The target is an XRE family transcriptional regulator from Lactobacillus delbrueckii.

Target sequence: MIRQNSDVRAAIKASGLKQYEVATLMNVSASYLSQLLLQPLSEGHKKRIMAAIKQGESLKGEQE

Starting minibinder sequence: MSRKERIELLINQLEAAQEEFANFAESIGLSAVNEFAKIVLGPDPTGEPPVPVKPSNIPPSQRDLNTFRRLYKKLSSLFKQIIALL

Computed backbone of the complex, before any changes:
Amino acid sequence: MIRQNSDVRAAIKASGLKQYEVATLMNVSASYLSQLLLQPLSEGHKKRIMAAIKQGESLKGEQE
Amino acid sequence: MSRKERIELLINQLEAAQEEFANFAESIGLSAVNEFAKIVLGPDPTGEPPVPVKPSNIPPSQRDLNTFRRLYKKLSSLFKQIIALL
């Protein structure tokens, strides 16, 4: 079980997005995002991830 | 093996690799993980400043750096394979 950044991981899971989709929205590689989530996030990184989640949710929300 | 079955297999392998990497990160500590990430990945692609971490008096082990690099390459390879099949 991965315990680091559980709040962000839960947000990604709840969004229905895959990690690689979030990474694409952030303009980073999926492997970069995966390893980043193993470290404490800076506020800047956290804001970028949460913004990508919100953007991805909006795009998927147009498909009912 | 179908395309969907191959993707599912790769996703299972990816989840296992992520768990292995997380266990490794916990074993060596966050300061070492942060230091190895700077060495292996170079400049942060987002441009964000690094997370401040407690300095370590123990120099990072070359063996642990090599393990970090191997696990990161495994993740990168699995993600690339999955994306190529989408």

All structures and binding outcomes described here are computed predictions, not measurements.

Trial 1 makes E48L and F79N, which likely leave the binder far looser than the starting design, our first reference. In that design, binder Glu48 forms a salt bridge from a loop to target Arg48, while Phe79 on helix 3 rests against target Ala30, Ser31 and Ser34. The mutations remove a charge and an aromatic ring, but the variant cannot be placed reliably on the target, so its contacts are unknown.

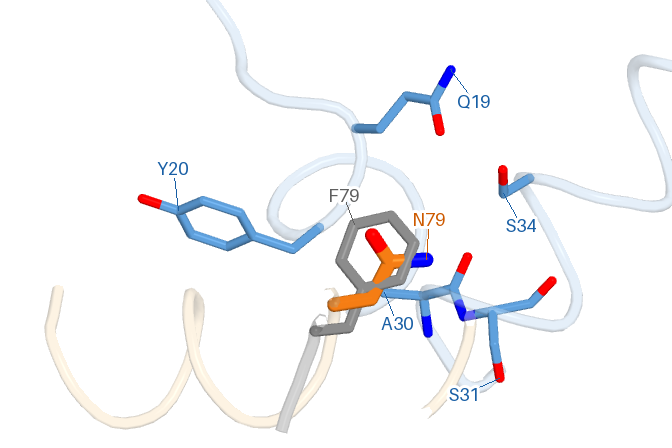
F79N laid onto the reference pose, with the old side chain gray, the new one orange, and target residues including Ala30, Ser31 and Ser34 blue. Dashes in these pictures mark polar contacts in a single prediction; the text goes by what most predictions agree on, which may be fewer bonds.

In trial 2, the predicted effect of E19N with E48L is strongly detrimental. Binder Glu19, on helix 1, hydrogen-bonds to the backbone of target Met1, and the shorter asparagine might not reach it. Leucine at 48 again cannot form a salt bridge. No dependable pose emerges to show which change matters.

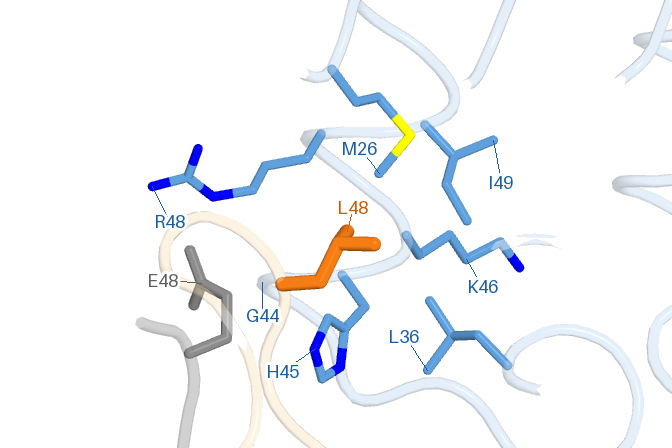
E48L laid onto the reference pose, near target Gly44, His45 and Arg48.

Trial 3 pairs E48L with L75P, and modelled recognition of the target is much poorer than in the reference. Binder Leu75 only grazes target Ser31 and Ser34, but it lies within helix 3, where proline would remove a backbone hydrogen bond. A distorted helix is plausible, although the variant's placement is uncertain and E48L may contribute.

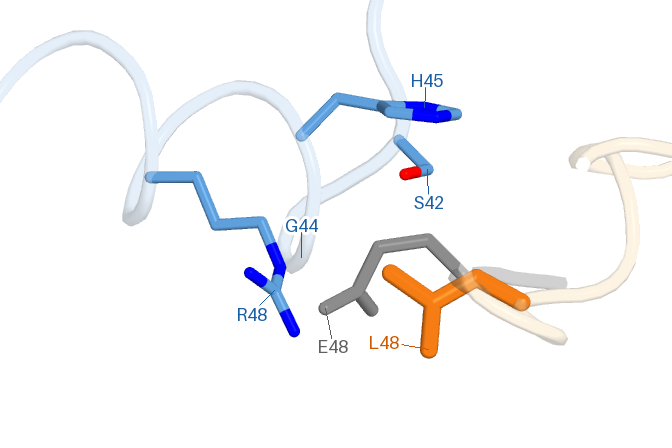
E48L superimposed on the reference pose, beside target Ser42, Gly44, His45 and Arg48.

Following E48S and Y72F in trial 4, the binder is expected to bind far more weakly. Tyr72, on binder helix 3, hydrogen-bonds to target Ser31 and the backbone of target Tyr32. Phenylalanine lacks its hydroxyl, and serine lacks the charge of Glu48. Either loss could matter, and there is no trustworthy pose to consult.

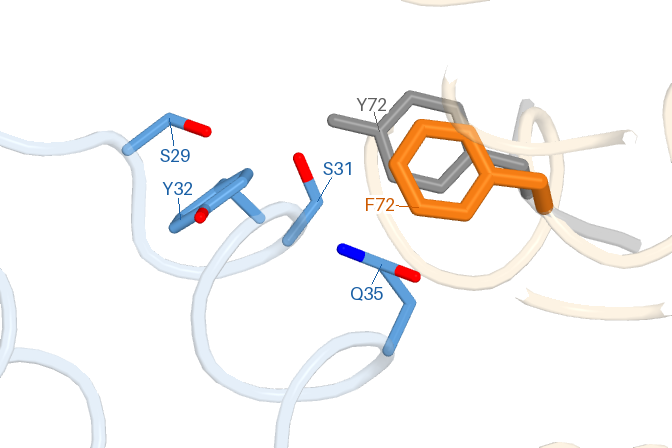
Y72F laid onto the reference pose, near target Ser31, Tyr32 and Gln35.

Trial 5 sets T46N with F79E against the reference, and the two designs are predicted to bind about equally. Binder Thr46, in the loop, touches target His45 and Arg48, whereas Asn46 only brushes the arginine. Glu79 lies against target Ser29 and Ala30 and hydrogen-bonds to the latter's backbone. Gains elsewhere, including a salt bridge from binder Glu15 to target Lys18, may offset the loop's losses. Neither mutation is kept.

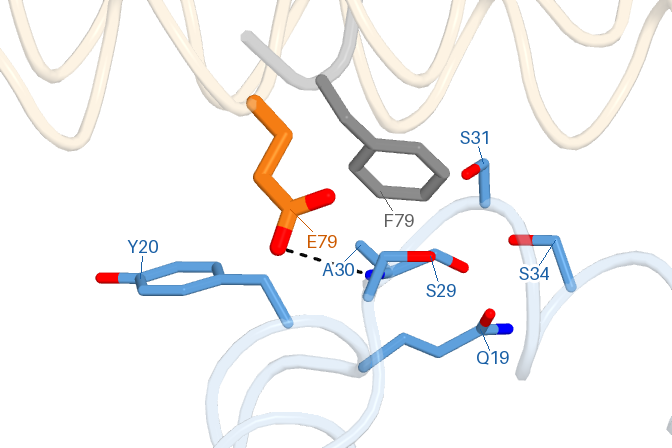
F79E with target Ser29, Ala30, Ser31 and Ser34.

In trial 6, I11E and T46F likely make the binder much tighter. Ile11 on helix 1 has no steady partner, but Glu11 forms a salt bridge with target Lys18. Phe46 gives up threonine's hydrogen bonds and settles against target Met26, Val28, Tyr32 and Arg48, a largely nonpolar patch that should suit an aromatic ring. The credit cannot be divided between the mutations, and both enter the new reference.

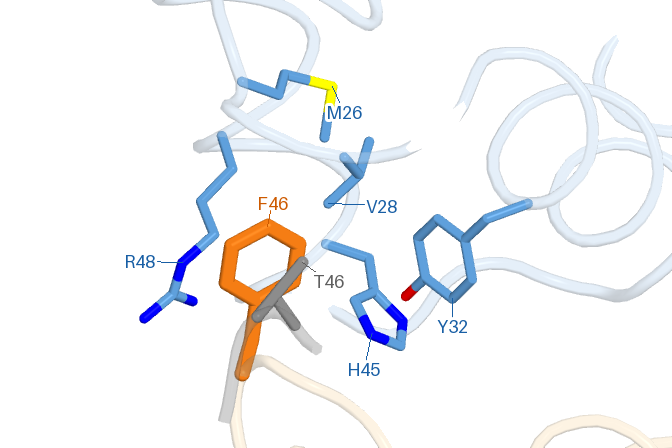
T46F among target Met26, Val28, Tyr32, His45 and Arg48.

Trial 7 introduces V33N and E48H, and their computed effect is very unfavorable. Val33 on binder helix 2 leans on target Gln39, while Asn33 finds no lasting contact. His48 stays against target Gly44 and His45, but its hydrogen bond goes to target Arg48 in place of Ser42. Binder Leu30 also leaves target Pro40, so poorer seating of helix 2 may be part of the cost.

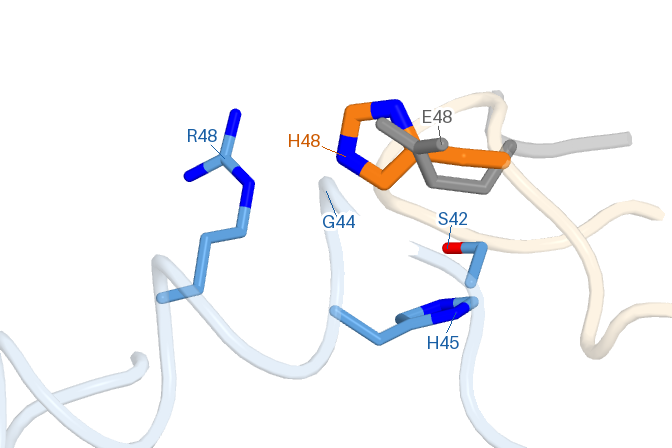
E48H beside target Ser42, Gly44, His45 and Arg48.

With F21R and E26K in trial 8, predicted recognition falls far below that of the reference. Both lie on binder helix 1, where Phe21 covers target Leu38 and Glu26 sits at the edge of target Arg3. The variant has no reliable pose, but putting one positive charge against a leucine and another near an arginine is plausibly unfavorable.

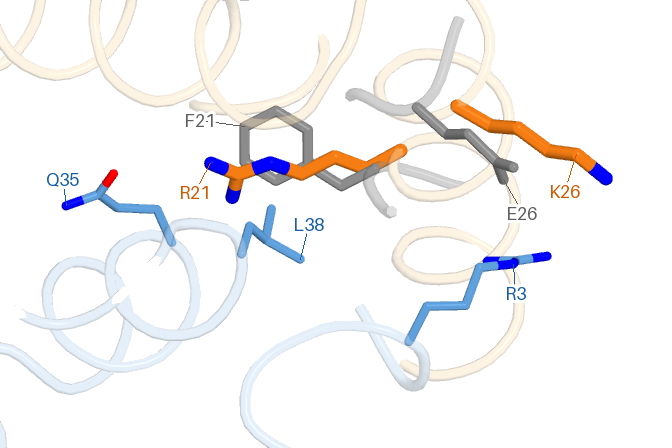
F21R and E26K laid onto the reference pose, with target Arg3, Gln35 and Leu38.

After A22W and Y72N in trial 9, modelled binding is much weaker. Binder Ala22, on helix 1, hardly reaches the target, whereas Trp22 spreads over target Arg3, Gln4, Arg9, Leu37 and Leu38. Asn72 hydrogen-bonds to target Gln35 but loses tyrosine's packing and its bond to target Ser31. Binder Gln18 also loses its bond to target Ser34. The added bulk may displace helix 1, or the missing ring may outweigh the new contacts.

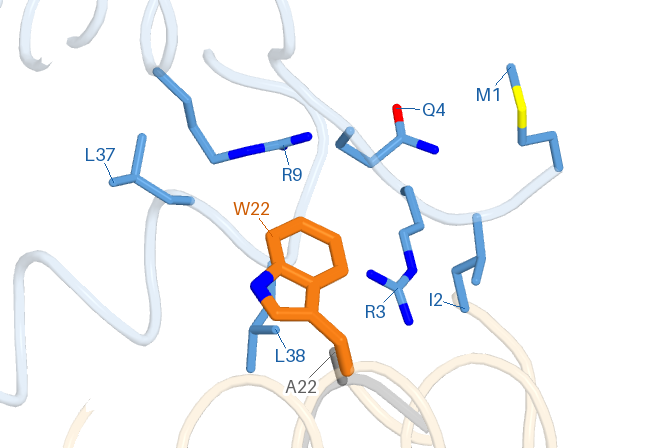
A22W among target Arg3, Gln4, Arg9, Leu37 and Leu38.

Trial 10 compares F79E alone with the reference, and the variant is predicted to bind more weakly. Binder Phe79 here contacts target Tyr20, Ala30, Ser31 and Ser34. Glutamate touches target Ser29 and Ala30 and bonds to the Ala30 backbone, while binder Glu11 loses its salt bridge to target Lys18. In this background, the new hydrogen bond apparently does not repay those losses.

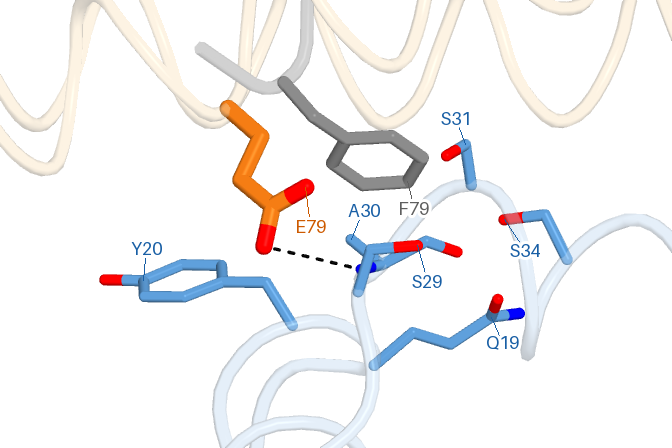
F79E near target Tyr20, Ser29, Ala30, Ser31 and Ser34.

In trial 11, F21L and Y72F likely give a looser binder. Leu21 still meets target Leu38, and Phe72 still meets target Ser31 and Gln35, though without the hydrogen bond to the serine. The missing hydroxyl, the smaller side chain at 21, or both could be responsible.

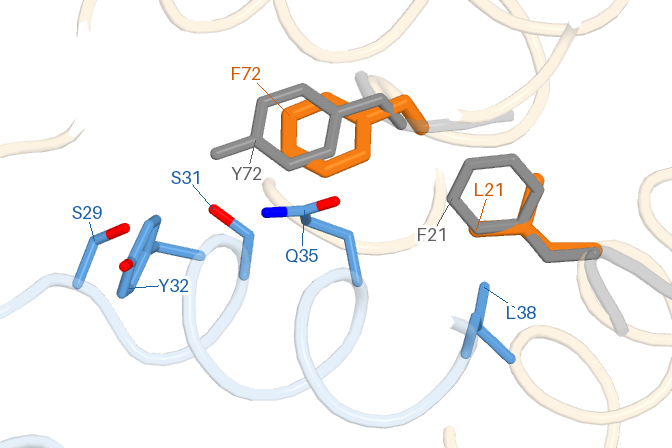
Y72F and F21L with target Ser31, Tyr32, Gln35 and Leu38.

Trial 12 makes L75I, and the predicted effect on binding is favorable. Where leucine only skims target Ser31 and Ser34, isoleucine packs against target Ala30 and Ser31, perhaps because it branches closer to the backbone. Binder Glu11 and Leu14 also come to rest on target Tyr20. The gain comes despite losing the Glu11 salt bridge and the bond from binder Tyr72 to target Ser31. The reference now carries I11E, T46F and L75I.

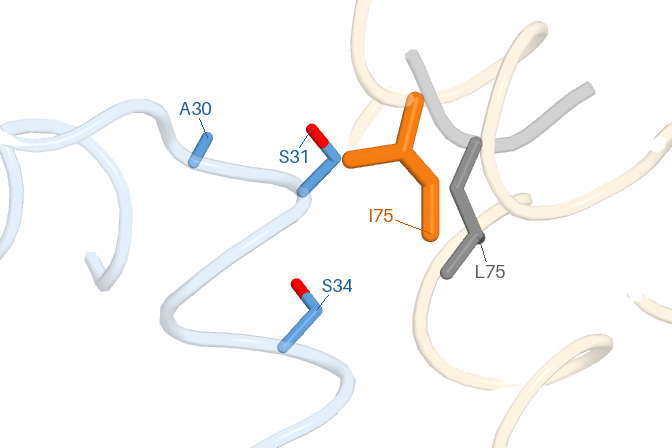
L75I facing target Ala30, Ser31 and Ser34.

In trial 13, with Q18E and E48L, computed recognition roughly equals that of the reference. Binder Glu18 stays against target Gln19 but lacks glutamine's hydrogen bonds to it and to target Ser34. Leu48 loses the bond to target Ser42 yet still covers target Gly44 and His45. Leucine is therefore tolerated here, which suggests that its earlier poor showings depend on the accompanying mutations or the background. The reference is unchanged.

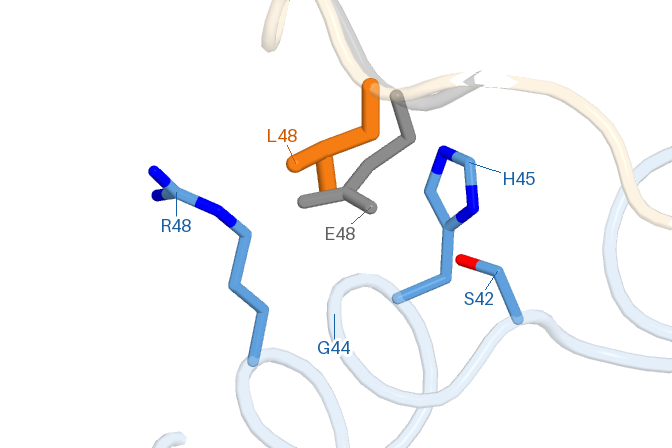
E48L with target Ser42, Gly44, His45 and Arg48.

Following E48K and I75L in trial 14, the binder is predicted to hold the target far more weakly. Lys48 loses glutamate's contacts with target Ser42 and Gly44 and scarcely reaches target His45, possibly because target Arg48 repels it. Returning to Leu75 gives up the packing on target Ala30 and Ser31, undoing the previous gain, so both mutations may contribute.

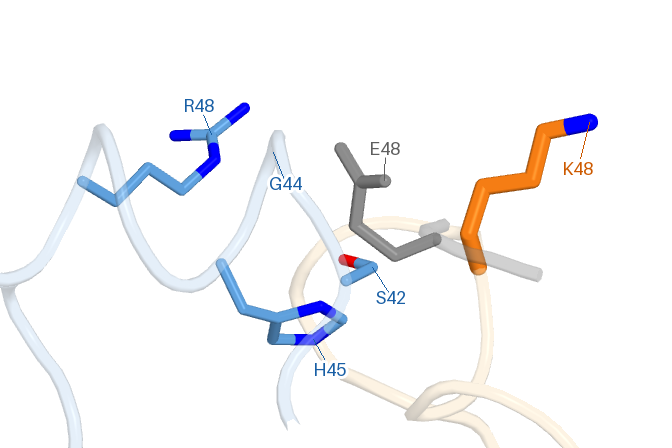
E48K near target Ser42, Gly44, His45 and Arg48.

Trial 15 weighs P45V with F46Y against the reference, and expected binding is about the same. In the binder loop, Val45 touches target Tyr32 just as proline does. Tyr46 preserves the ring's contacts and adds a hydrogen bond to the backbone of target Met26. Such a bond may only repay the cost of taking a hydroxyl out of water. Neither mutation is carried forward.

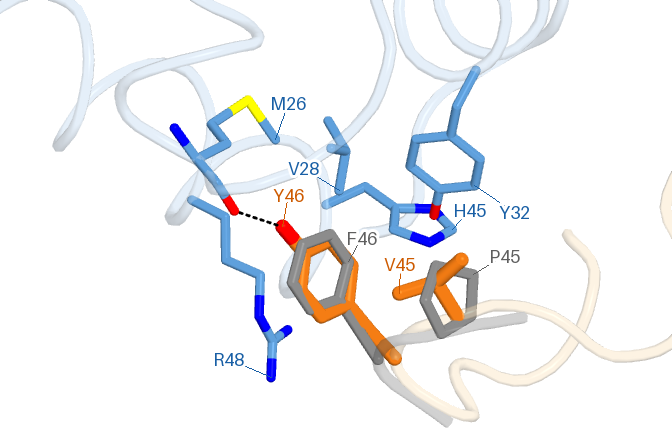
F46Y and P45V among target Met26, Val28, Tyr32 and Arg48.

In trial 16, F79D likely makes the binder neither tighter nor looser. Phe79 now lies against target Tyr20, Thr24, Ser29 and Ala30. Aspartate keeps only Ala30, adding a bond to its backbone, while binder Ile75 extends to target Ser34. Ile75 may cushion the loss of the ring, but trial 10 differs in both background and side chain, so the comparison is tentative. Phe79 stays.

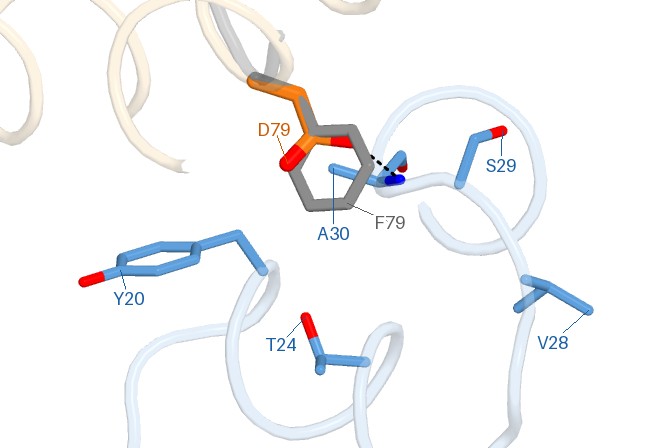
F79D with target Tyr20, Thr24, Ser29 and Ala30.

Trial 17 makes S76E, whose modelled effect is neutral. On binder helix 3, serine and glutamate alike make only glancing contact with target Ser31, suggesting that this position contributes little. The reference keeps its serine.

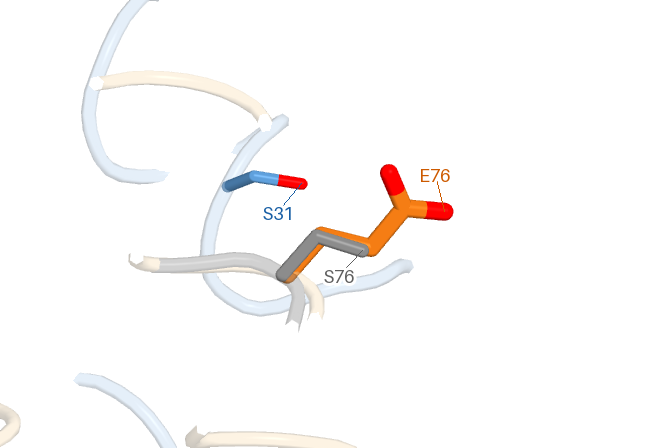
S76E beside target Ser31.

With E48R and I75Q in trial 18, predicted recognition is poorer than in the reference. Binder Arg48, like lysine before it, retains only a faint contact with target His45. Gln75 leaves target Ala30 and hydrogen-bonds to target Ser34, while binder Gln18 loses its own bond to that serine. The new bond may merely replace an old one, leaving the lost packing uncompensated.

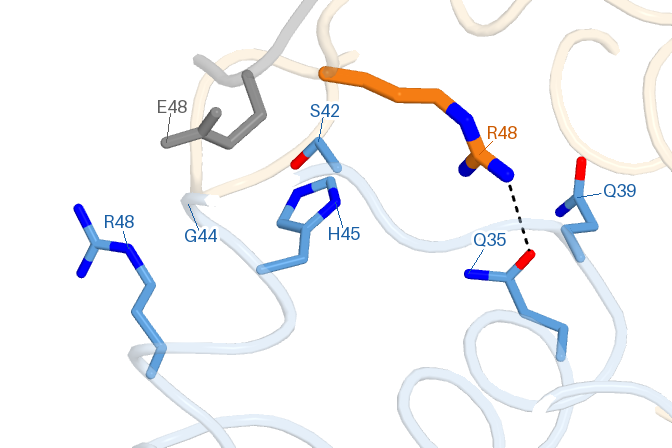
E48R near target Ser42, Gly44, His45 and Arg48.

After A25G and L41A in trial 19, the binder is predicted to bind more strongly. Gly25 on helix 1 has less contact with target Leu38 than alanine does, and Ala41 on helix 2 retains leucine's partners, target Tyr32 and Gln35. Binder Val33 gains target Leu38, and Phe46 exchanges target Tyr32 for His45. Smaller side chains may let the helices settle differently, but the contacts do not clearly explain the gain. Both mutations are kept.

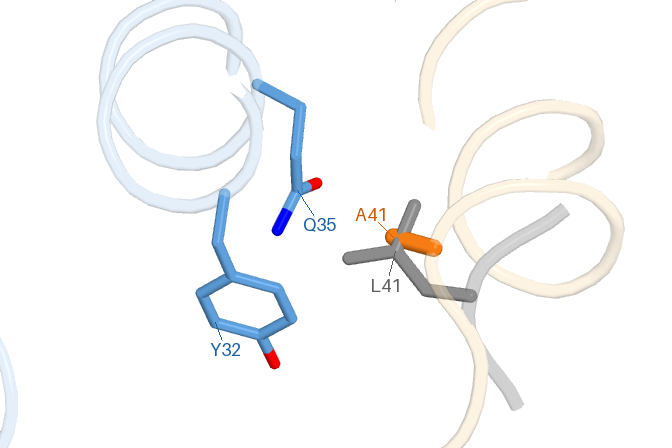
L41A facing target Tyr32 and Gln35.

The best design overall carries I11E, A25G, L41A, T46F and L75I, and is predicted to bind far better than the start.

Its sequence: MSRKERIELLENQLEAAQEEFANFGESIGLSAVNEFAKIVAGPDPFGEPPVPVKPSNIPPSQRDLNTFRRLYKKISSLFKQIIALL

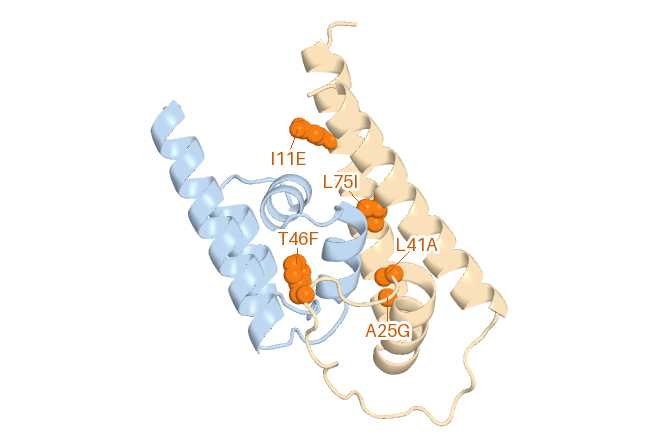
The whole final complex, with the target pale blue, the binder pale orange, and side chains that differ from the start as orange spheres.

The predictions favor a binder that covers this target with well-fitted nonpolar side chains and surrounds them with polar contacts. In the binder loop, that means phenylalanine or tyrosine at 46, against target Met26, Val28 and Arg48. Position 48 should lie against target Gly44 and His45, as glutamate does and leucine can. On helix 3, isoleucine at 75, against target Ala30 and Ser31, is the one improvement isolated by a single mutation. Tyr72 is worth retaining, and Phe79 is the safer choice, although acidic residues there are tolerated in some backgrounds.

On helices 1 and 2, the favored design places Glu11 and Leu14 on target Tyr20, and Phe21 and Val33 on target Leu38, with small residues at 25 and 41, tested only together. Polar support comes from binder Gln18 bonding to target Gln19 and Ser34, binder Asn34 to target Gln39, and binder Asp44 to target Tyr32 and His45, while binder Glu19 and Glu26 pair with target Arg3.

The predictions disfavor variants with positive charge at binder positions 21, 26 or 48, proline or glutamine at 75, tryptophan at 22, or asparagine at 33 or 72, though each of these warnings rests on paired mutations. They also give little reason to trade existing packing for an extra hydrogen bond.